A nanobody against a TfoX C-terminal domain-containing protein

The surface that the nanobody covered on its target, a TfoX C-terminal domain-containing protein, was mostly helical. One helix presented a pair of phenylalanines, and another offered serines among long, positively charged side chains. All structures and binding outcomes described here came from computation, and none was measured by experiment.

Target sequence: MGELSTLPNIGKTVEQQLNQVGIETIEQLTDIGSRGAWSRIKSIDHSACINRLYALEGAIEGIRWHNLSEEVKEELKDFYNTFK

Starting nanobody sequence: ELQLVESGGGLVQAGGSLTVSCAASGFTFSTAIMGWSRQAPGKERELVAMITDGGYTYYADTVEGRFTISRDNAKNTLYLQMNSLKPEDTAMYYCVAYELIRRPRYSRSPIYWGQGTQVTVSG

Computed backbone of the complex, before any changes:
Amino acid sequence: MGELSTLPNIGKTVEQQLNQVGIETIEQLTDIGSRGAWSRIKSIDHSACINRLYALEGAIEGIRWHNLSEEVKEELKDFYNTFK
Amino acid sequence: ELQLVESGGGLVQAGGSLTVSCAASGFTFSTAIMGWSRQAPGKERELVAMITDGGYTYYADTVEGRFTISRDNAKNTLYLQMNSLKPEDTAMYYCVAYELIRRPRYSRSPIYWGQGTQVTVSG
């Protein structure tokens, strides 16, 4: 049970993926950011979806991902769509 | 001012190889996620390859095993080595940069595109 699972939106599976790509602490996750963290996960799990990107941003902001602002969601969606 | 300048495109025969490069300036290259996207005539733009600041890479299924993305942070340059080229690889190839500078909560992070370099594979 790691430090990252104490954040909202992050369960055991997502924490394990973050650890696999060298992200073990809240400070590391915050410094790398949701886009960077998600991109690293995409490199090892091609099924990574947009909801996981929202979950990571929400975790960094300390809120449930449903509560992300529309501006933030649109920005993340634009990033996600470049992987299509 | 942010600039992405692609070069190295050209005409090449099927089965051949080509390297395209992207010179970047106006932002902190070493912390950015960089990528290559392409657009063939009449088709939507598609991601070809991506590389993170930590060196993690992702490739589209259509190019995996044939293309290699790399970066030289000392020269602020992104590369795409394309081997075993096929006619369906013909496209305008664009350098893509993501700004990862953490800004105050809820700030926008723009995506920047180069003007592209044409790769044409004949045969």

Numbering runs sequentially along each chain and follows no antibody convention. At the start, the binder's Ile33, Leu47, Met50, Tyr58 and Tyr98 gathered around target Phe79 and Phe83, while its CDR2 loop also covered target Ser39 and Arg40. Each round made one change to the baseline, the best design up to that point.

The first round tested Tyr56Trp in CDR2. The tyrosine lay against target Val21 and Arg40 and formed a hydrogen bond to the Val21 backbone. The change was predicted to be tolerated, and the baseline stood. Tryptophan lost the hydrogen bond but covered the same residues and reached target Ser43, which suggested that another broad ring could serve here.

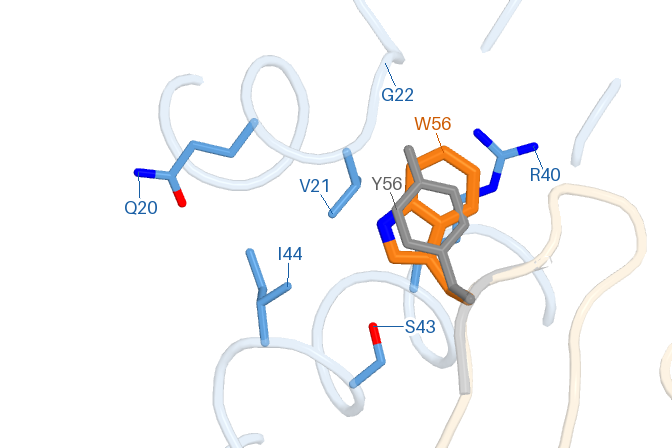
Tyr56Trp near target Val21, Arg40 and Ser43, with the old side chain in gray, the new one in orange and target residues in blue. In every panel, a dashed line is a polar contact in that particular model; the text counts only contacts that most of the models share.

Arg108Tyr replaced a CDR3 arginine that rested against target Glu71 and Glu75. The variant was a better predicted binder and became the baseline. Tyrosine kept only the contact with Glu75. The contacts did not explain why giving up a positive charge beside acidic residues should help.

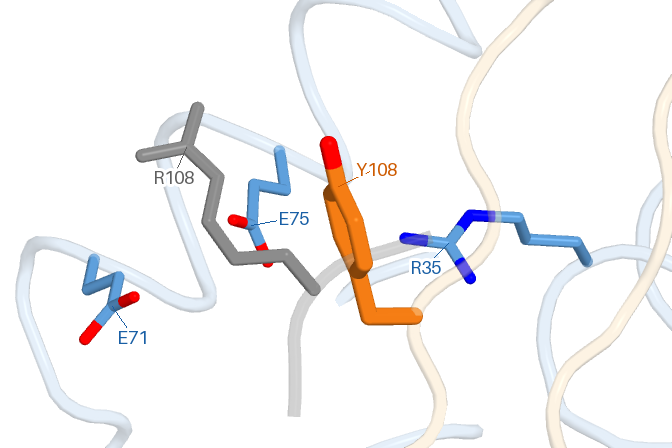
Arg108Tyr with target Arg35, Glu71 and Glu75.

Pro110Asn altered a CDR3 residue with no consistent target contact. This change was predicted to be advantageous and was carried forward. Asparagine made no steady contact either, but elsewhere binder Ile33 and Val96 met target Phe83, and binder Met50 met target Lys42. The binder also lost the Asp53 salt bridge to target Arg40, the Tyr58 contact with target Phe83 and a Ser107 backbone hydrogen bond to target Arg35. Proline restricts the backbone, so its removal may have let the loop and interface settle differently.

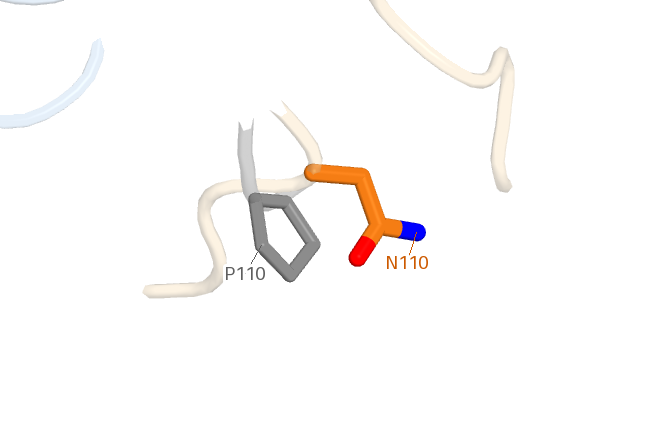
Pro110Asn, with no target residue near enough to be drawn.

Tyr108Phe removed the hydroxyl from a tyrosine that, in the new baseline, had no lasting contact with the target. Predicted binding was essentially unchanged, so tyrosine stayed. Phenylalanine only grazed target Glu75, and the hydroxyl appeared dispensable.

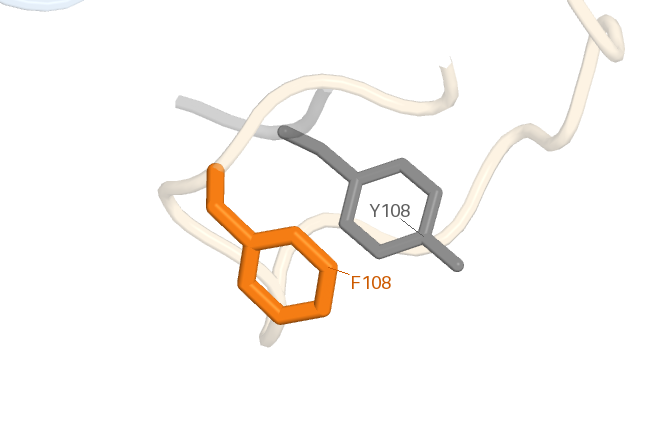
Tyr108Phe, with the old binder laid onto the new pose and no target residue close enough to be drawn.

In CDR2, Gly54Thr added a side chain where glycine had just brushed target Arg40. The result was neither a better nor a poorer predicted binder and was set aside. Threonine formed a hydrogen bond to Arg40, and binder Ile111 reached target Asp78. The new bond may have done little more than replace bonds to water.

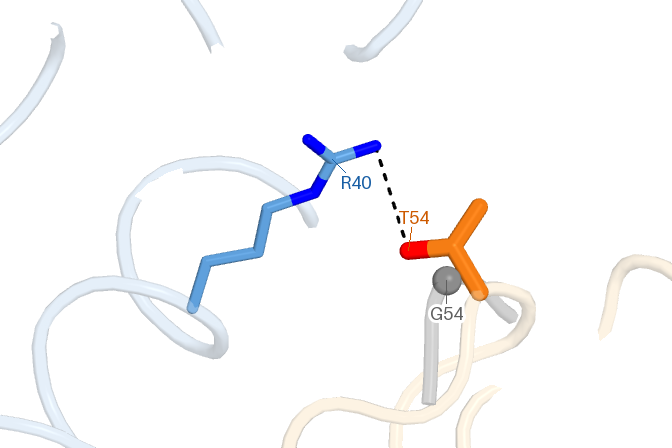
Gly54Thr beside target Arg40.

The next round made Ser107His in CDR3, where serine touched target Glu71 and shared a backbone hydrogen bond with target Glu75. The change was predicted to be neutral and was not kept. Histidine retained only a faint contact with Glu75, implying that the serine's interactions had contributed little.

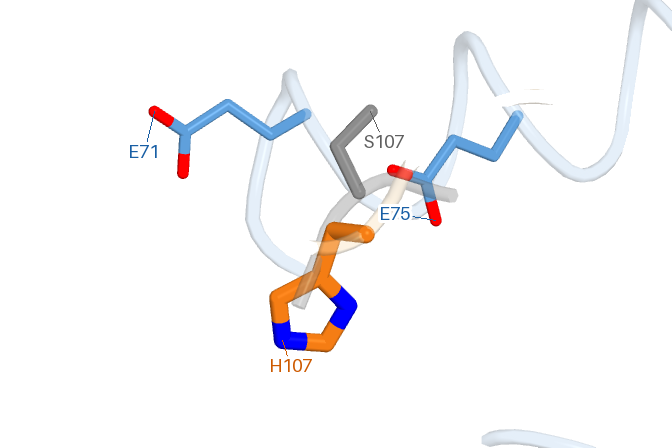
Ser107His with target Glu71 and Glu75.

Tyr56Thr put a small polar side chain in place of the ring that covered target Val21 and Arg40. It gave a far poorer predicted binder, and tyrosine was retained. Threonine lost Val21 altogether and scarcely reached target Arg40 and Ser43. Since tryptophan had also lacked the hydrogen bond without penalty, the likely cause was the loss of broad aromatic packing.

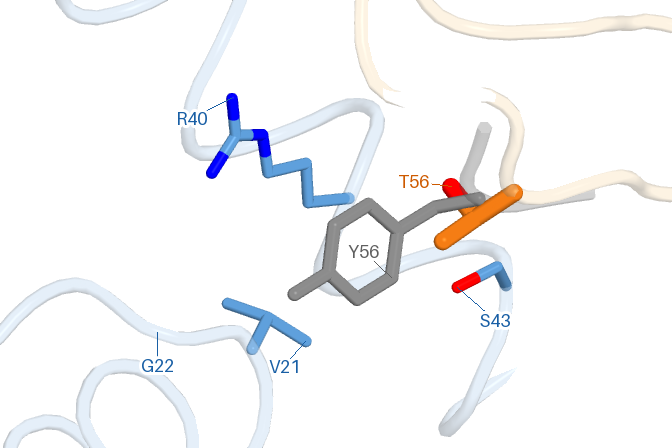
Tyr56Thr with target Val21, Gly22, Arg40 and Ser43.

Tyr98Ala shortened a CDR3 residue that lay against target Arg35, Phe79 and Phe83 and formed a hydrogen bond to Arg35. The change was predicted to be advantageous and entered the baseline. Alanine still touched both phenylalanines, while binder Leu100 came against Arg35 and binder Asp61 gained a hydrogen bond to target His46. A methyl group apparently sufficed for this nonpolar patch and may have let the surrounding surfaces fit together more closely.

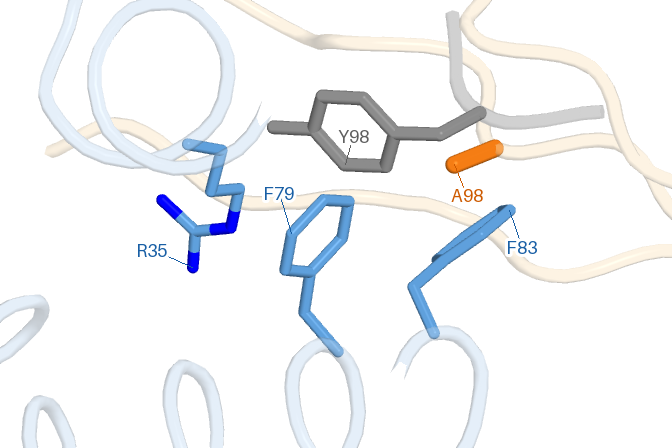
Tyr98Ala with target Arg35, Phe79 and Phe83.

Ala98Lys then placed a long, charged side chain where alanine met target Phe79 and Phe83. It was predicted to be severely damaging, so alanine remained. Lysine touched both rings but brought its positive charge close to target Arg35. Hydrogen bonds from binder Asp61 to target His46 and from binder Arg102 to the target Asp31 backbone disappeared. Repulsion and added bulk probably both contributed.

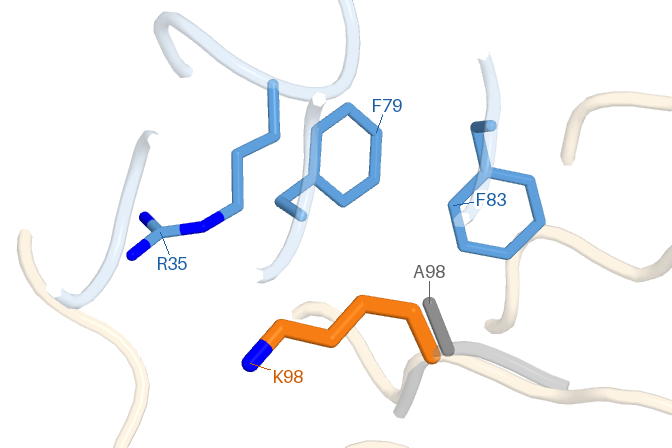
Ala98Lys with target Arg35, Phe79 and Phe83.

Thr52Lys changed a CDR2 threonine that sat against target Ser39 and Arg40. This variant was a much poorer predicted binder and was dropped. Lysine left both partners for target Gly36, and the bond from binder Asp61 to target His46 was lost, although binder Ile33 reached target Arg35. A long cation was probably ill suited to a close approach to this basic helix.

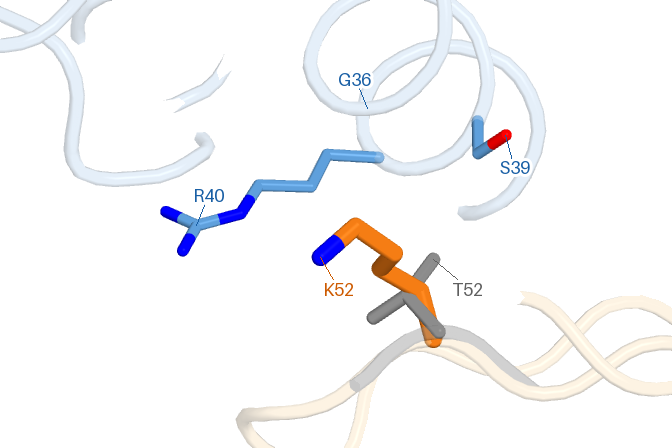
Thr52Lys with target Gly36, Ser39 and Arg40.

Ala98Trp offered target Phe79 and Phe83 a large aromatic partner in place of the methyl group they had touched. The change was predicted to be strongly damaging, and the baseline held. Tryptophan contacted both rings and added packing and a hydrogen bond with target Thr82, while binder Leu47 gained a backbone hydrogen bond with target Lys84. However, binder Ile33, Met50 and Val96 lost their contacts with target Phe79, Lys42 and Phe83, respectively. The ring seemed to gain contacts at its neighbors' expense, consistent with alanine also outperforming tyrosine and lysine.

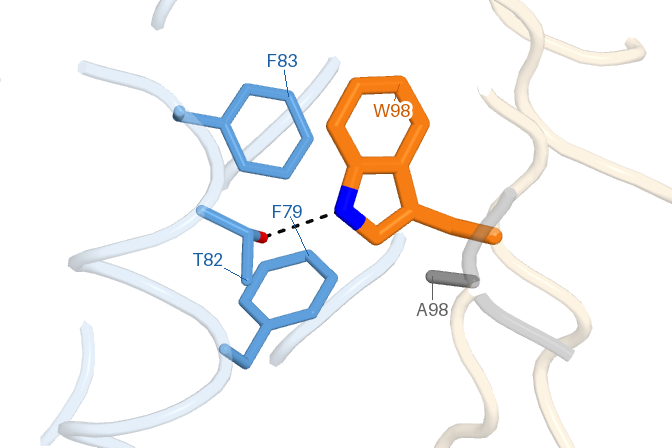
Ala98Trp with target Phe79, Thr82 and Phe83.

Tyr108Trp enlarged a CDR3 ring that by now skimmed target Arg35 and Glu75. It was predicted to be tolerated but was not adopted. Tryptophan made the same marginal contacts, and binder Arg102 lost its packing against target Asp31. The larger ring apparently found nothing more to cover.

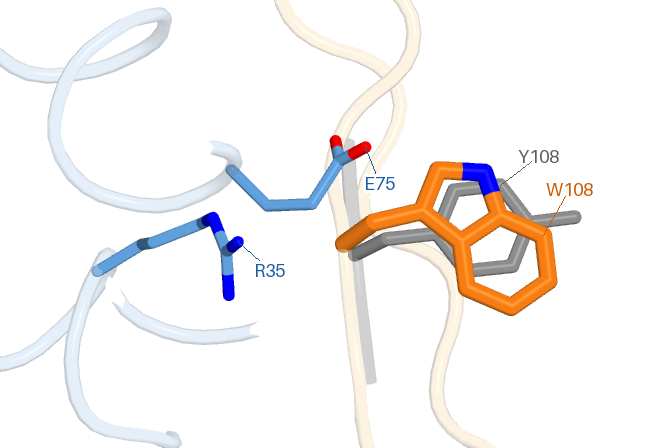
Tyr108Trp with target Arg35 and Glu75.

In CDR1, Ile33Leu shifted the branch point of a side chain that touched target Phe79 and Phe83. The variant was a comparable predicted binder, and isoleucine stayed. Leucine held both rings and added target Ser39, while binder Arg102 traded its interactions with target Asp31 for contact with target Gly33. The exact shape of the hydrocarbon seemed to matter little.

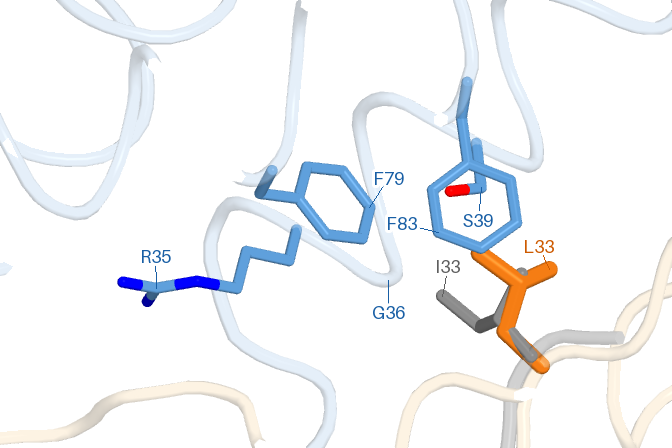
Ile33Leu among target residues including Ser39, Phe79 and Phe83.

Ile33Val trimmed the same isoleucine beside target Phe79 and Phe83. This too was predicted to be neutral, leaving the baseline in place. Valine touched target Ser39 and Phe83 but no longer Phe79. Binder Asp53 regained its salt bridge to target Arg40 as binder Asp61 lost its bond to target His46, so gains and losses may have balanced.

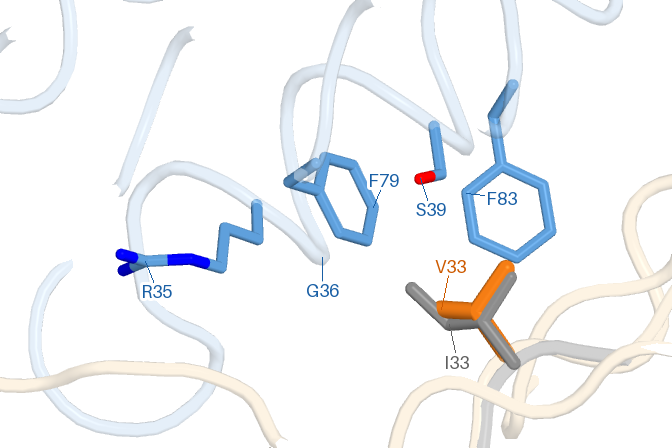
Ile33Val among target residues including Ser39, Phe79 and Phe83.

Arg102Leu replaced a CDR3 arginine that leaned on target Asp31 and formed hydrogen bonds to the backbone of target Thr30 and Asp31. The change was predicted to be tolerated, though it was not carried forward. Leucine made only glancing contact with target Asp31, Ile32 and Gly33, suggesting that the arginine's bonds were worth little overall.

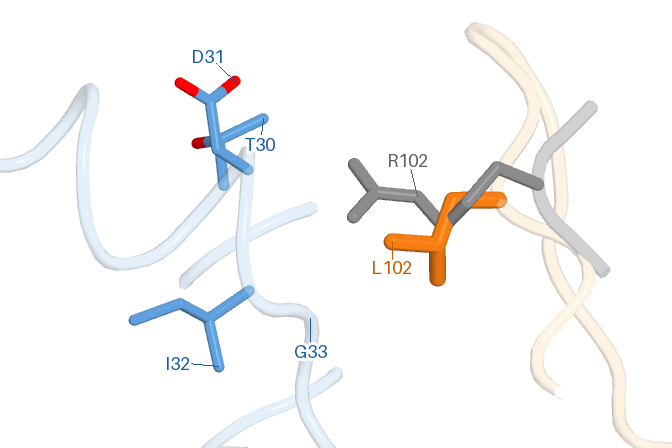
Arg102Leu with target Thr30, Asp31, Ile32 and Gly33.

Tyr108Arg restored the starting residue where tyrosine lightly touched target Arg35 and Glu75. Predicted binding stayed about level, and tyrosine was kept. Arginine lay against Glu75 and formed a salt bridge with it, while binder Ser109 reached Arg35. Tyrosine's earlier advantage may therefore have depended on the loop as it stood before positions 98 and 110 changed.

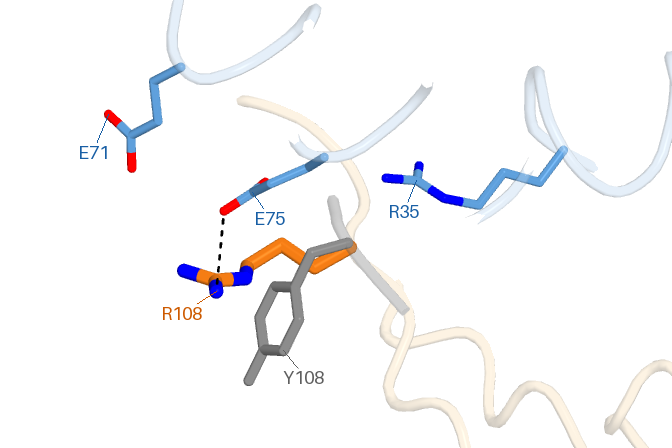
Tyr108Arg with target Arg35, Glu71 and Glu75.

Leu100Met exchanged the CDR3 leucine resting on target Arg35 for a more flexible side chain. The variant was a similar predicted binder and did not replace the baseline. Methionine kept that contact, presumably because either nonpolar residue could lie along the arginine's hydrocarbon stem.

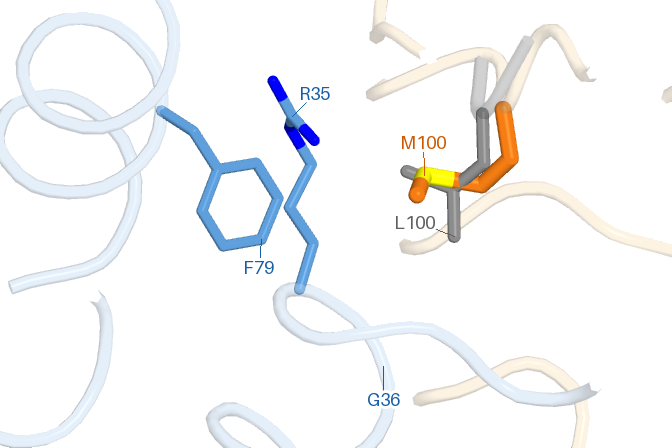
Leu100Met with target Arg35, Gly36 and Phe79.

Arg102Ser shortened the residue that bonded to the backbone of target Thr30 and Asp31. The change was predicted to be neutral, and arginine remained. Serine had no persistent target contact, although binder Ser107 gained a backbone hydrogen bond to target Arg35. As with leucine, the interface seemed able to do without the arginine.

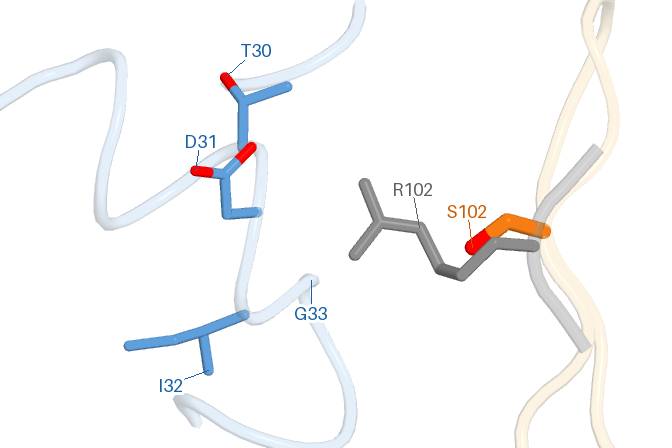
Arg102Ser with target Thr30, Asp31, Ile32 and Gly33.

The best design of the series carried Tyr98Ala, Arg108Tyr and Pro110Asn. It was a far better predicted binder than the starting nanobody, and its interface was modelled with confidence.

Final nanobody sequence: ELQLVESGGGLVQAGGSLTVSCAASGFTFSTAIMGWSRQAPGKERELVAMITDGGYTYYADTVEGRFTISRDNAKNTLYLQMNSLKPEDTAMYYCVAAELIRRPRYSYSNIYWGQGTQVTVSG

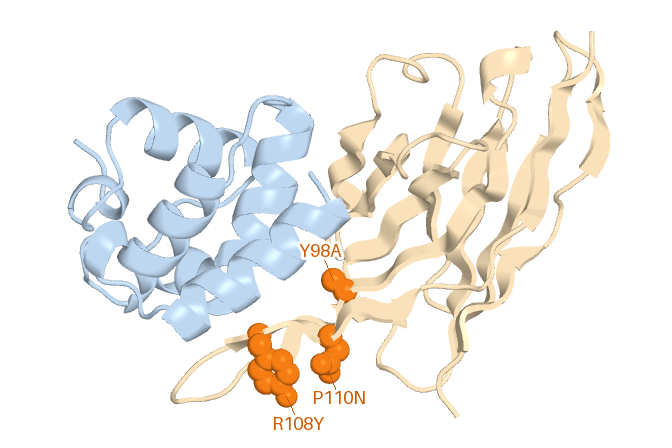
The whole final complex, with the target in pale blue, the binder in pale orange and the side chains that differ from the start as orange spheres.

The predictions favored a compact nonpolar surface over target Phe79 and Phe83, supplied by binder Ile33, Leu47, Met50, Val96 and Ala98. Of these, only positions 33 and 98 were varied: the former accepted isoleucine, leucine or valine, and the latter did best with alanine. In CDR2, they favored a large aromatic residue at position 56 against target Val21 and Arg40, and the short, uncharged Thr52 against target Ser39 and Arg40. Asparagine was preferred to proline at binder position 110, probably through an indirect effect on the loop.

Binder positions 54, 100, 102 and 107 accepted the alternatives tried, as did 108 in the later baselines, and an added hydrogen bond or salt bridge was no guarantee of better predicted binding. The choices to avoid were bulk at position 98, lysine at 52 or 98 beside the target's basic helix, and loss of the aromatic ring at 56.